# Tuning a nanobody against an AraC/XylS-type protein

The target is an HTH araC/xylS-type domain-containing protein from Lachnoclostridium sp. An169.

Target sequence: MLSCIQNGDTSRLRDLLLGPQNHLNEGHLAEKMQDIDSVNALLYTALLDFAERVSQHKTPQGMSYEIYESIQFINQNVNRKIRVDDVARHANLSRSSLNRKFKSELGFDVSRFIMRCKLEEAKRLLTYSDRSLSEISSYLCFSSQAYFQNVFKKQYGITPLNYRNKTIIS

Starting nanobody, numbered sequentially along the chain: QVQLVESGGGLVQPGGSLRLSCAASRSISDFIRVGWYRQAPGKERESVASHFLTGSTKYADSVKGRFTISRDNAKNTVYLQMNSLKPEDTAVYYCTTLDFSTIRFSWGQGTQVTVSS

This is the structural model for those sequences.
């Protein structure tokens, strides 16, 4: 726990504190305060109480915690094959509940959002790397380079190659 | 970080109208969500209206049919047209944006709307 805080890794701390077994129990807390190891348990319990208070609040923009976490999961994993079920499992929601929340809070269904995140990363790779279109397609786990080019053009109105050439010129 | 400046608030009689504006310091065309929240004295901040990048809109039940959100990407401005105003609409109204690529939110300083006779 302290190493997560010392390393500034708040996502690990959040996972530790907000997991399904992080409920405070007043009787358990009182019992643990009666020995030296109870000082550590008190600190752990205080962190769990803080995490519970944070988890009960939406982000300032009213986005639910499950959707915020799902977005982070998708963005951290654009280089992998991401299925809707993977995101639903991460958020501890059914597929239908996840899609409903995504539509309500972001205006996307989950699969469209995943695709869009991959295409936004493709734009960055086209601009800031020299990876070939084949390498970018494989890195983002598109089924083929042709499919990648088609969905990219559908989304942005230009091919990936033309996008790259346009950003190089400028 | 985008800077947001709200304007158009003021005092209005019940049944009146106001148009709020939110000027952004950079392009809003790529923001996944732009919207308006409000906070009445002693109450929690609540979502009023959202305009998504996909083109869809969402309204709080209390304002449906009376309020309309729109965006003008050429002027980098978000609007909230408020019609048939009620005393319950009295609040500070905040503009907010959600950046798609970083999932960062930005807020304006707020503009006061007061509905009273």
């Amino acid at each position: 726990m302290l190493s997560c805080i010392q390393n500034g890794d708040t996502s690990r701390l959040r996972d530790l504190l907000l997991g399904p077994q992080n409920h405070l129990n007043e009787g358990h807390l009182a019992e643990k305060m009666q020995d030296i190891d109870s000082v550590n348990a008190l600190l752990y319990t205080a962190l769990l109480d803080f995490a519970e208070r944070v988890s009960q609040h939406k982000t300032p923009q009213g986005m639910s915690y499950e959707i915020y976490e799902s977005i982070q999961f998708i963005n951290q994993n654009v280089n992998r094959k991401i299925r809707v079920d993977d995101v639903a499992r991460h958020a501890n929601l059914s597929r239908s509940s996840l899609n409903r929340k995504f539509k309500s809070e972001l205006g996307f269904d989950v699969s469209r959002f995943i695709m869009r995140c991959k295409l936004e990363e493709a734009k960055r790779l086209l601009t800031y790397s020299d990876r070939s279109l084949s390498e970018i397609s494989s890195y983002l786990c598109f089924s083929s380079q042709a499919y990648f080019q088609n969905v990219f053009k559908k989304q942005y109105g230009i091919t990936p190659l033309n996008y790259r050439n346009k950003t190089i010129i400028s | 970080q985008v800077q947001l400046v709200e304007s158009g608030g003021g005092l209005v009689q019940p049944g009146g109208s106001l148009r709020l504006s939110c000027a952004a310091s950079r392009s809003i065309s790529d923001f996944i969500r732009v919207g308006w929240y409000r906070q009445a004295p002693g109450k929690e901040r609540e979502s009023v209206a959202s305009h998504f990048l996909t083109g869809s809109t969402k309204y709080a039940d209390s304002v449906k049919g009376r309020f309309t959100i729109s965006r003008d990407n050429a002027k980098n401005t978000v609007y909230l047209q408020m019609n048939s105003l009620k005393p319950e609409d009295t609040a500070v109204y905040y503009c907010t944006t959600l950046d798609f690529s970083t999932i960062r939110f930005s807020w304006g300083q707020g503009t006061q709307v007061t509905v009273s006779s």

All structures and binding effects described here are computed predictions, not measurements.

## Step 1: I32L

The I32L variant of the binder is predicted to gain affinity. Isoleucine at this CDR1 position rests against the target's L106, while leucine keeps that contact and also reaches F108 and F113. Leucine branches farther from the backbone, which probably suits this hydrophobic patch better. The variant becomes the working design.

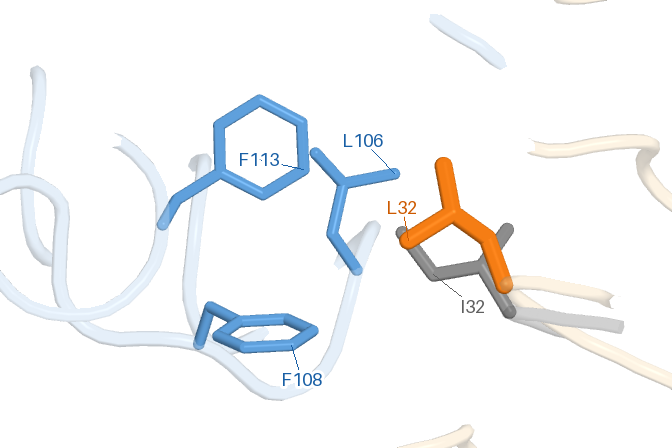
I32L with target L106, F108 and F113, showing the old side chain in gray, the new one in orange and target residues in blue. Only one of the repeated predictions is pictured each time, with dashes for its possible hydrogen bonds; some don't hold up in repeat predictions, and the text doesn't count them.

## Step 2: L32T

As a result of L32T, much of the predicted affinity is lost. Leucine lies against target L106, F108 and F113, but with threonine the binder cannot be placed reliably, so there are no new contacts to read. Threonine branches next to the backbone, as isoleucine does, and that shape may fit poorly here. L32 stays.

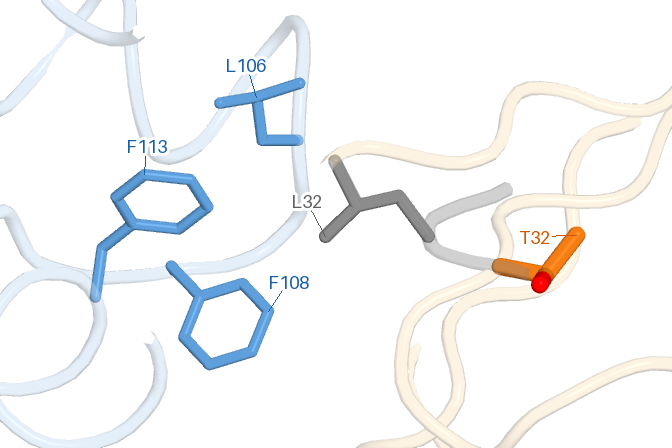
The L32T variant laid onto the earlier design's pose, with target L106, F108 and F113.

## Step 3: I103L

Compared with the working design, I103L produces far looser modelled binding. The CDR3 isoleucine nestles against target M63, Y68 and I71, and the leucine variant has no trustworthy binding pose. These side chains are isomers of similar hydrophobicity, so shape is the likely issue. I103 is kept.

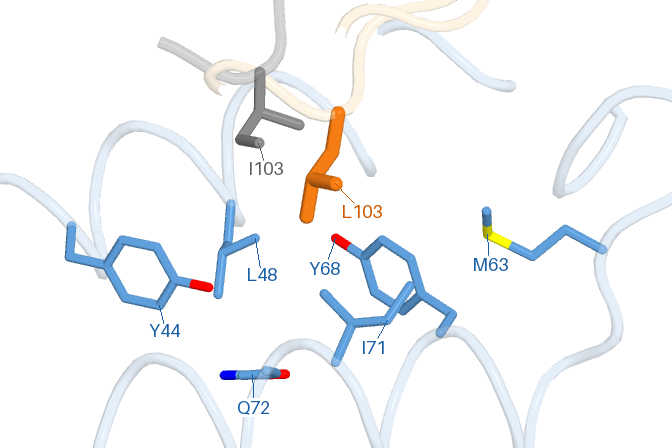
I103L with nearby target residues, including M63, Y68 and I71.

## Step 4: S101D

Following S101D, predicted binding is reduced. Serine at this CDR3 position has no consistent partner, whereas aspartate forms a salt bridge with target R124. The binder's R33 also gains a hydrogen bond to the target's G62 backbone, and its F105 meets target P60.

These gains don't explain the decline. One possibility is that the new negative charge sits uncomfortably near target E120. The working design keeps serine.

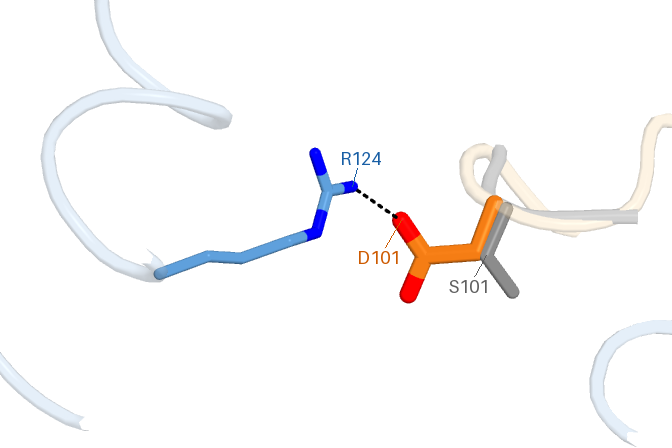
S101D and target R124, with the old binder laid onto the new pose.

## Step 5: L32W

Per the model, L32W probably impairs recognition of the target severely. Leucine's fit against target L106, F108 and F113 gives way to a complex with no dependable pose. Tryptophan could offer aromatic contacts, but its rigid double ring is likely too bulky for the space. The change is dropped.

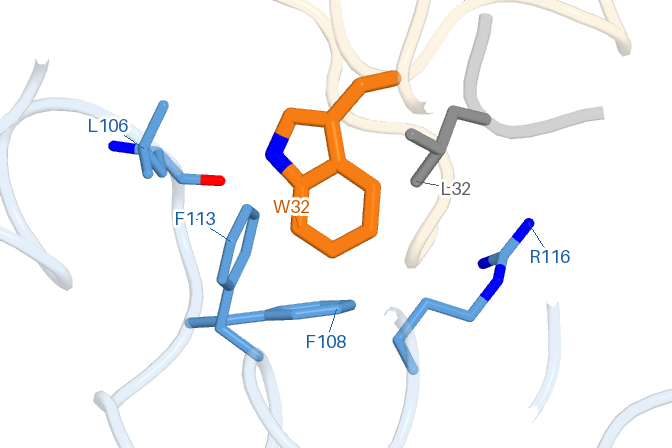
L32W with target L106, F108, F113 and R116.

## Step 6: L53E

The L53E variant is expected to gain affinity. In CDR2, leucine leans on target F108 and R116. Glutamate instead makes a salt bridge with R116 and a hydrogen bond to target Q155, although the binder's R33 loses its bond to the target's Q61 backbone.

A carboxylate seems to make better use of these positive and polar neighbors than a hydrocarbon does. E53 joins L32 in the working design.

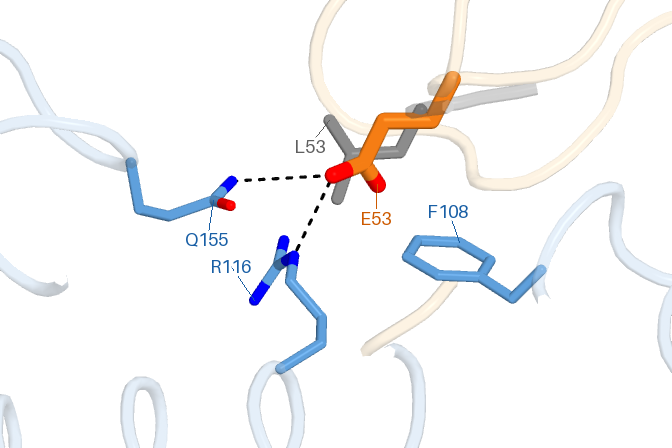
L53E with target F108, R116 and Q155.

## Step 7: F52H

With F52H, predicted affinity falls sharply. The CDR2 phenylalanine covers target E105, L106 and G107, where a helix runs into a loop, and the histidine variant yields no convincing pose. Histidine is also a flat ring, but it is smaller and more polar, which suggests that this surface needs a broad nonpolar face. F52 remains.

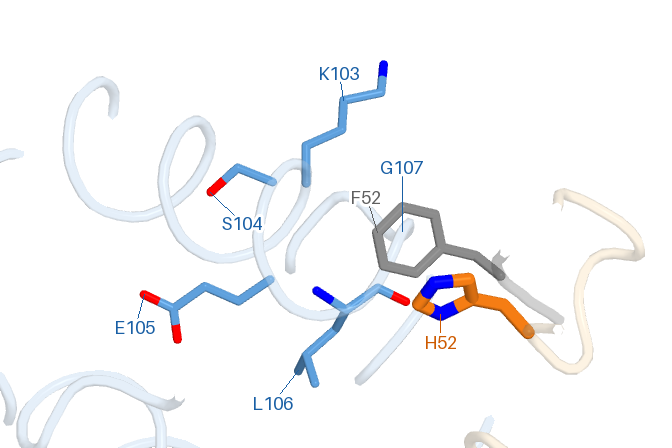
F52H beside the target stretch from K103 to G107.

## Step 8: F105E

F105E in the binder produces tighter predicted binding than the working design. The CDR3 phenylalanine sits on target G62 and M63, while glutamate lies against P60 and hydrogen-bonds to the Q61 backbone.

Other contacts adjust too. The binder's R33 switches its backbone bond from target E105 to Q61, its K58 gains a bond to the target's S104 backbone, and its L98 moves from M63 to P60. The target loop's available backbone groups probably favor a polar partner, though these adjustments may share the credit. The change is carried forward alongside L32 and E53.

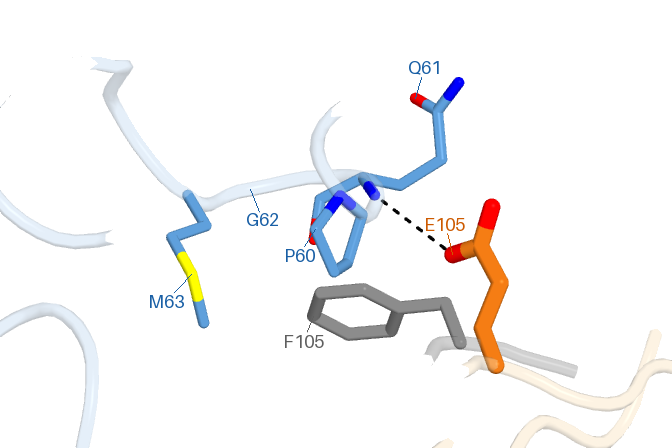
F105E with target P60, Q61, G62 and M63.

## Step 9: T54L

After T54L, modelled binding is essentially unaltered. This CDR2 threonine hydrogen-bonds to the target's G107 backbone and touches G107, F108 and R112. Leucine retains only F108 and R112. Elsewhere, binder L32 picks up target L106, and binder S101 trades a hydrogen bond with target E120 for simple contact.

Nonpolar packing may make up for the lost bonds. With no clear benefit, T54 stays.

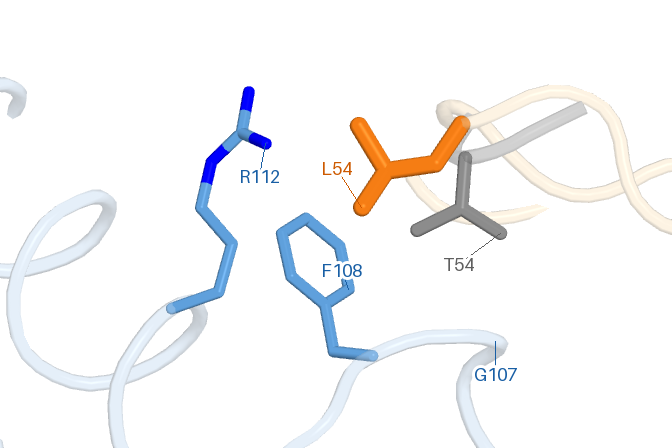
T54L with target G107, F108 and R112, with the old binder laid onto the new pose.

## Step 10: R33L

The model indicates that R33L probably does major harm to recognition. The CDR1 arginine hydrogen-bonds to the target's Q61 backbone, whereas leucine only grazes that residue. Binder T96 and L98 find Q61, and binder F100 finds target F108. However, the K58 side-chain bond to target S104 disappears, as does the packing of E53 on target R116 and of L98 on target P60.

Leucine's side chain cannot donate a hydrogen bond, and losing that anchor plausibly unsettles the wider interface. R33 is retained.

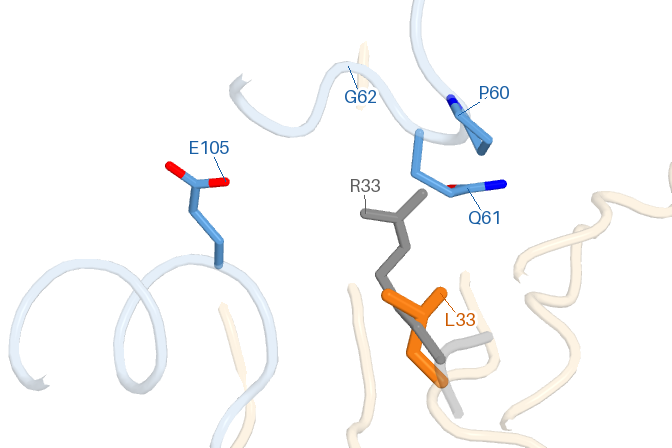
R33L with target P60, Q61, G62 and E105.

## Step 11: L98Y

The L98Y variant suffers a large predicted loss of affinity. Leucine in CDR3 contacts target P60, and tyrosine adds M63. Binder F100 also gains target F108, while binder S101 loses its hydrogen bond to target E120.

The contacts hardly account for so large a drop, though the bigger ring may crowd CDR3. The working design keeps L98.

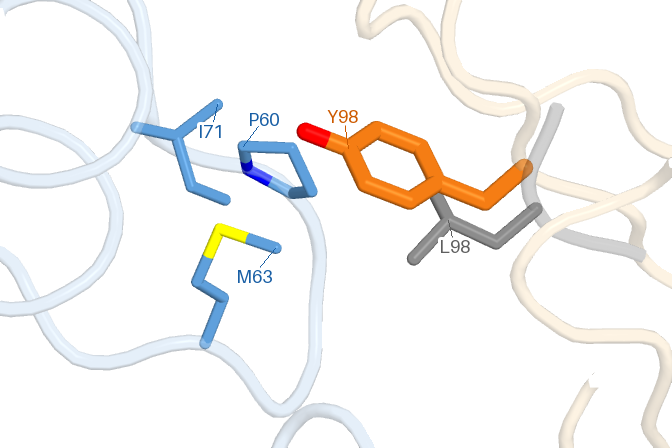
L98Y with target P60, M63 and I71.

## Step 12: F52K

As a result of F52K, modelled affinity is greatly diminished. Of the target residues under the phenylalanine, E105, L106 and G107, lysine touches only L106 and forms no salt bridge with E105. Binder F100 gains target F108, but E53 and T54 stop packing on target R116 and R112, and K58 loses its bond to the target's S104 backbone.

A flexible, charged chain apparently cannot support CDR2 as the ring does. The change is discarded.

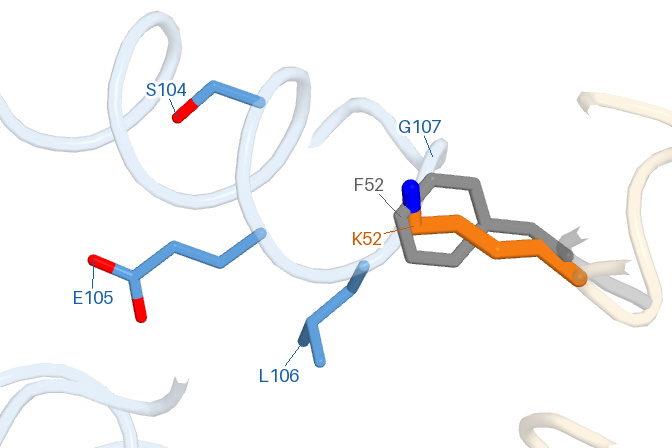
F52K with target S104, E105, L106 and G107.

## Step 13: F52V

Relative to the working design, F52V gives much looser predicted binding. Valine also keeps only target L106. Binder D30 gains a salt bridge to target K123, and binder F100 and E105 pick up target F108 and Q61. Meanwhile, binder K58 and S101 lose side-chain bonds to target S104 and E120, and framework W107 leaves Q61.

Taken with histidine and lysine, this suggests that position 52 needs both breadth and hydrophobicity. F52 stays.

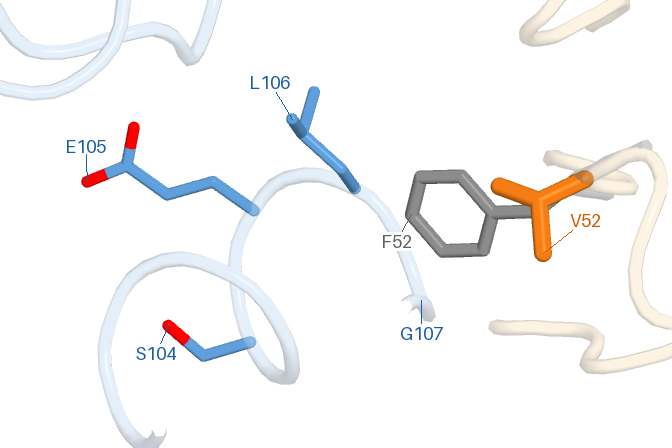
F52V with target S104, E105, L106 and G107.

## Step 14: L32S

Following L32S, predicted binding is about the same. In the current working design, leucine contacts only target F108, and serine has no lasting contact. The neighboring binder residue F31 now settles against target F108, F113 and R116, while binder E53 and F100 stop packing on R116 and T54 leaves target R112.

F31 seems to compensate by covering the hydrophobic patch. Small, unbranched serine may permit a rearrangement that threonine does not, though threonine was tried in an earlier design. L32 is kept.

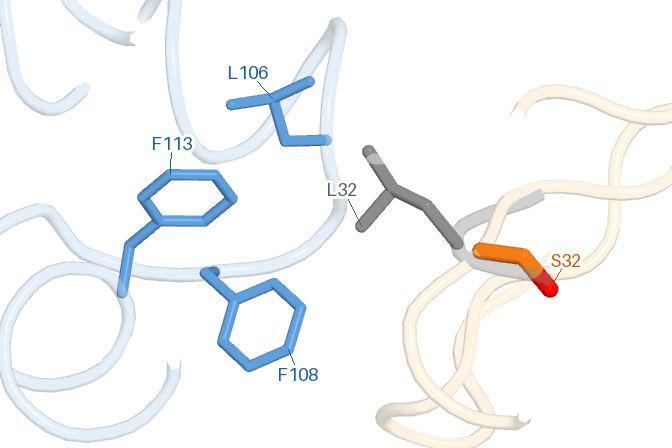
L32S with target L106, F108 and F113.

## Step 15: I103R

According to the model, I103R probably impairs recognition. Isoleucine now contacts target P60, M63, Y68 and I71. Arginine holds on to I71 alone and adds a hydrogen bond to target Q72.

That bond likely fails to repay the lost hydrophobic fit, although the predicted penalty is milder than leucine's was in the earlier design. I103 remains.

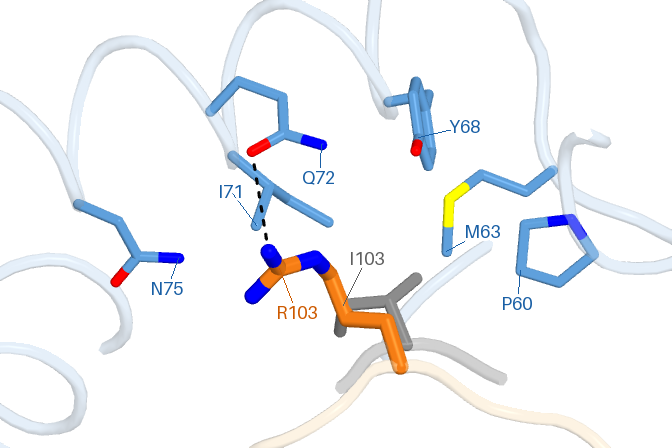
I103R with nearby target residues, including P60, M63, Y68, I71 and Q72.

## Step 16: R104W

The R104W variant is predicted to keep roughly the same affinity. This CDR3 arginine only brushes target E52 and Q56, and tryptophan finds no regular partner, though binder E105 gains contact with target Q61. The position probably lies at the edge of the interface, where side-chain chemistry matters little. The working design is unchanged.

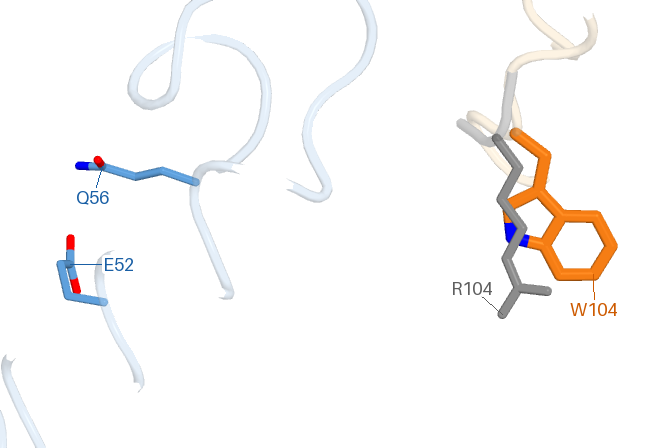
R104W with target E52 and Q56.

## Step 17: R33Q

With R33Q, a great deal of predicted affinity is lost. Arginine's bond to the target's Q61 backbone gives way to glancing contact with target Q61 and E105. Binder D30 gains a salt bridge to target K123 and L32 regains target L106. However, binder K58 and S101 lose side-chain bonds to target S104 and E120, and T54 leaves target R112.

Glutamine can donate hydrogen bonds, yet it fares poorly, as leucine does. Arginine's reach, and perhaps its charge, therefore seem to matter. R33 stays.

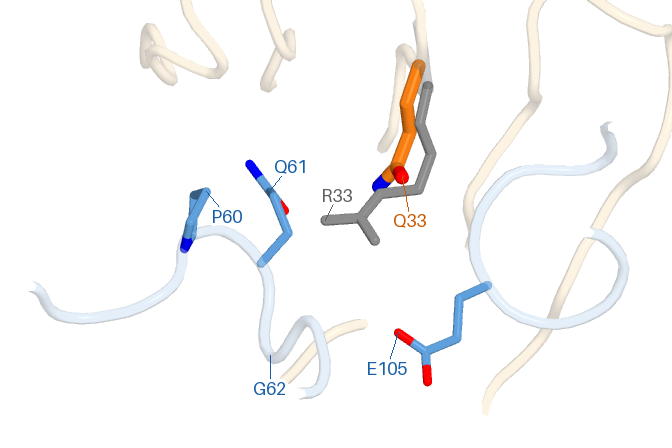
R33Q with target P60, Q61, G62 and E105.

## The final design and what the target wants

The best design combines I32L, L53E and F105E. It is predicted to bind far better than the starting nanobody, and its interface is modelled with confidence.

Final sequence: QVQLVESGGGLVQPGGSLRLSCAASRSISDFLRVGWYRQAPGKERESVASHFETGSTKYADSVKGRFTISRDNAKNTVYLQMNSLKPEDTAVYYCTTLDFSTIRESWGQGTQVTVSS

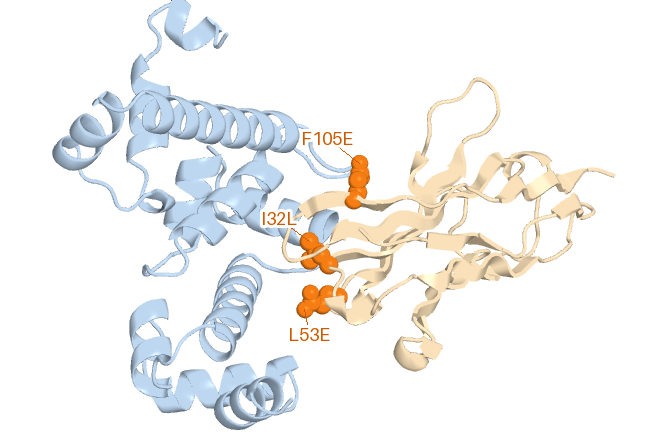
The whole final complex, with the target in pale blue, the binder in pale orange and side chains that differ from the start as orange spheres.

The predictions favor closely fitted nonpolar side chains at several binder positions: phenylalanine at 52 over target E105 to G107, isoleucine at 103 against target P60, M63, Y68 and I71, and leucine at 98 on target P60. Leucine also suits 32, beside target F108, although serine is tolerated, apparently with help from binder F31.

Among polar contacts, they favor arginine at 33 and glutamate at 105, both bonding to the target's Q61 backbone, and glutamate at 53 facing target R116 and Q155. Binder 54 accepts threonine or leucine, and 104 accepts arginine or tryptophan.

Some contacts are never tested directly. Binder F100 lies against target F113, R116, C117 and E120, K58 bonds to target S104, and framework Y37 and W107 meet target Q61.

The predictions argue against the replacements tried at 33, 52 and 103, even conservative ones, and against threonine or tryptophan at 32, tyrosine at 98 and aspartate at 101. A new salt bridge or extra contact is not enough in itself, and the favored changes are those that suit their own patch while leaving the rest of the interface largely in place.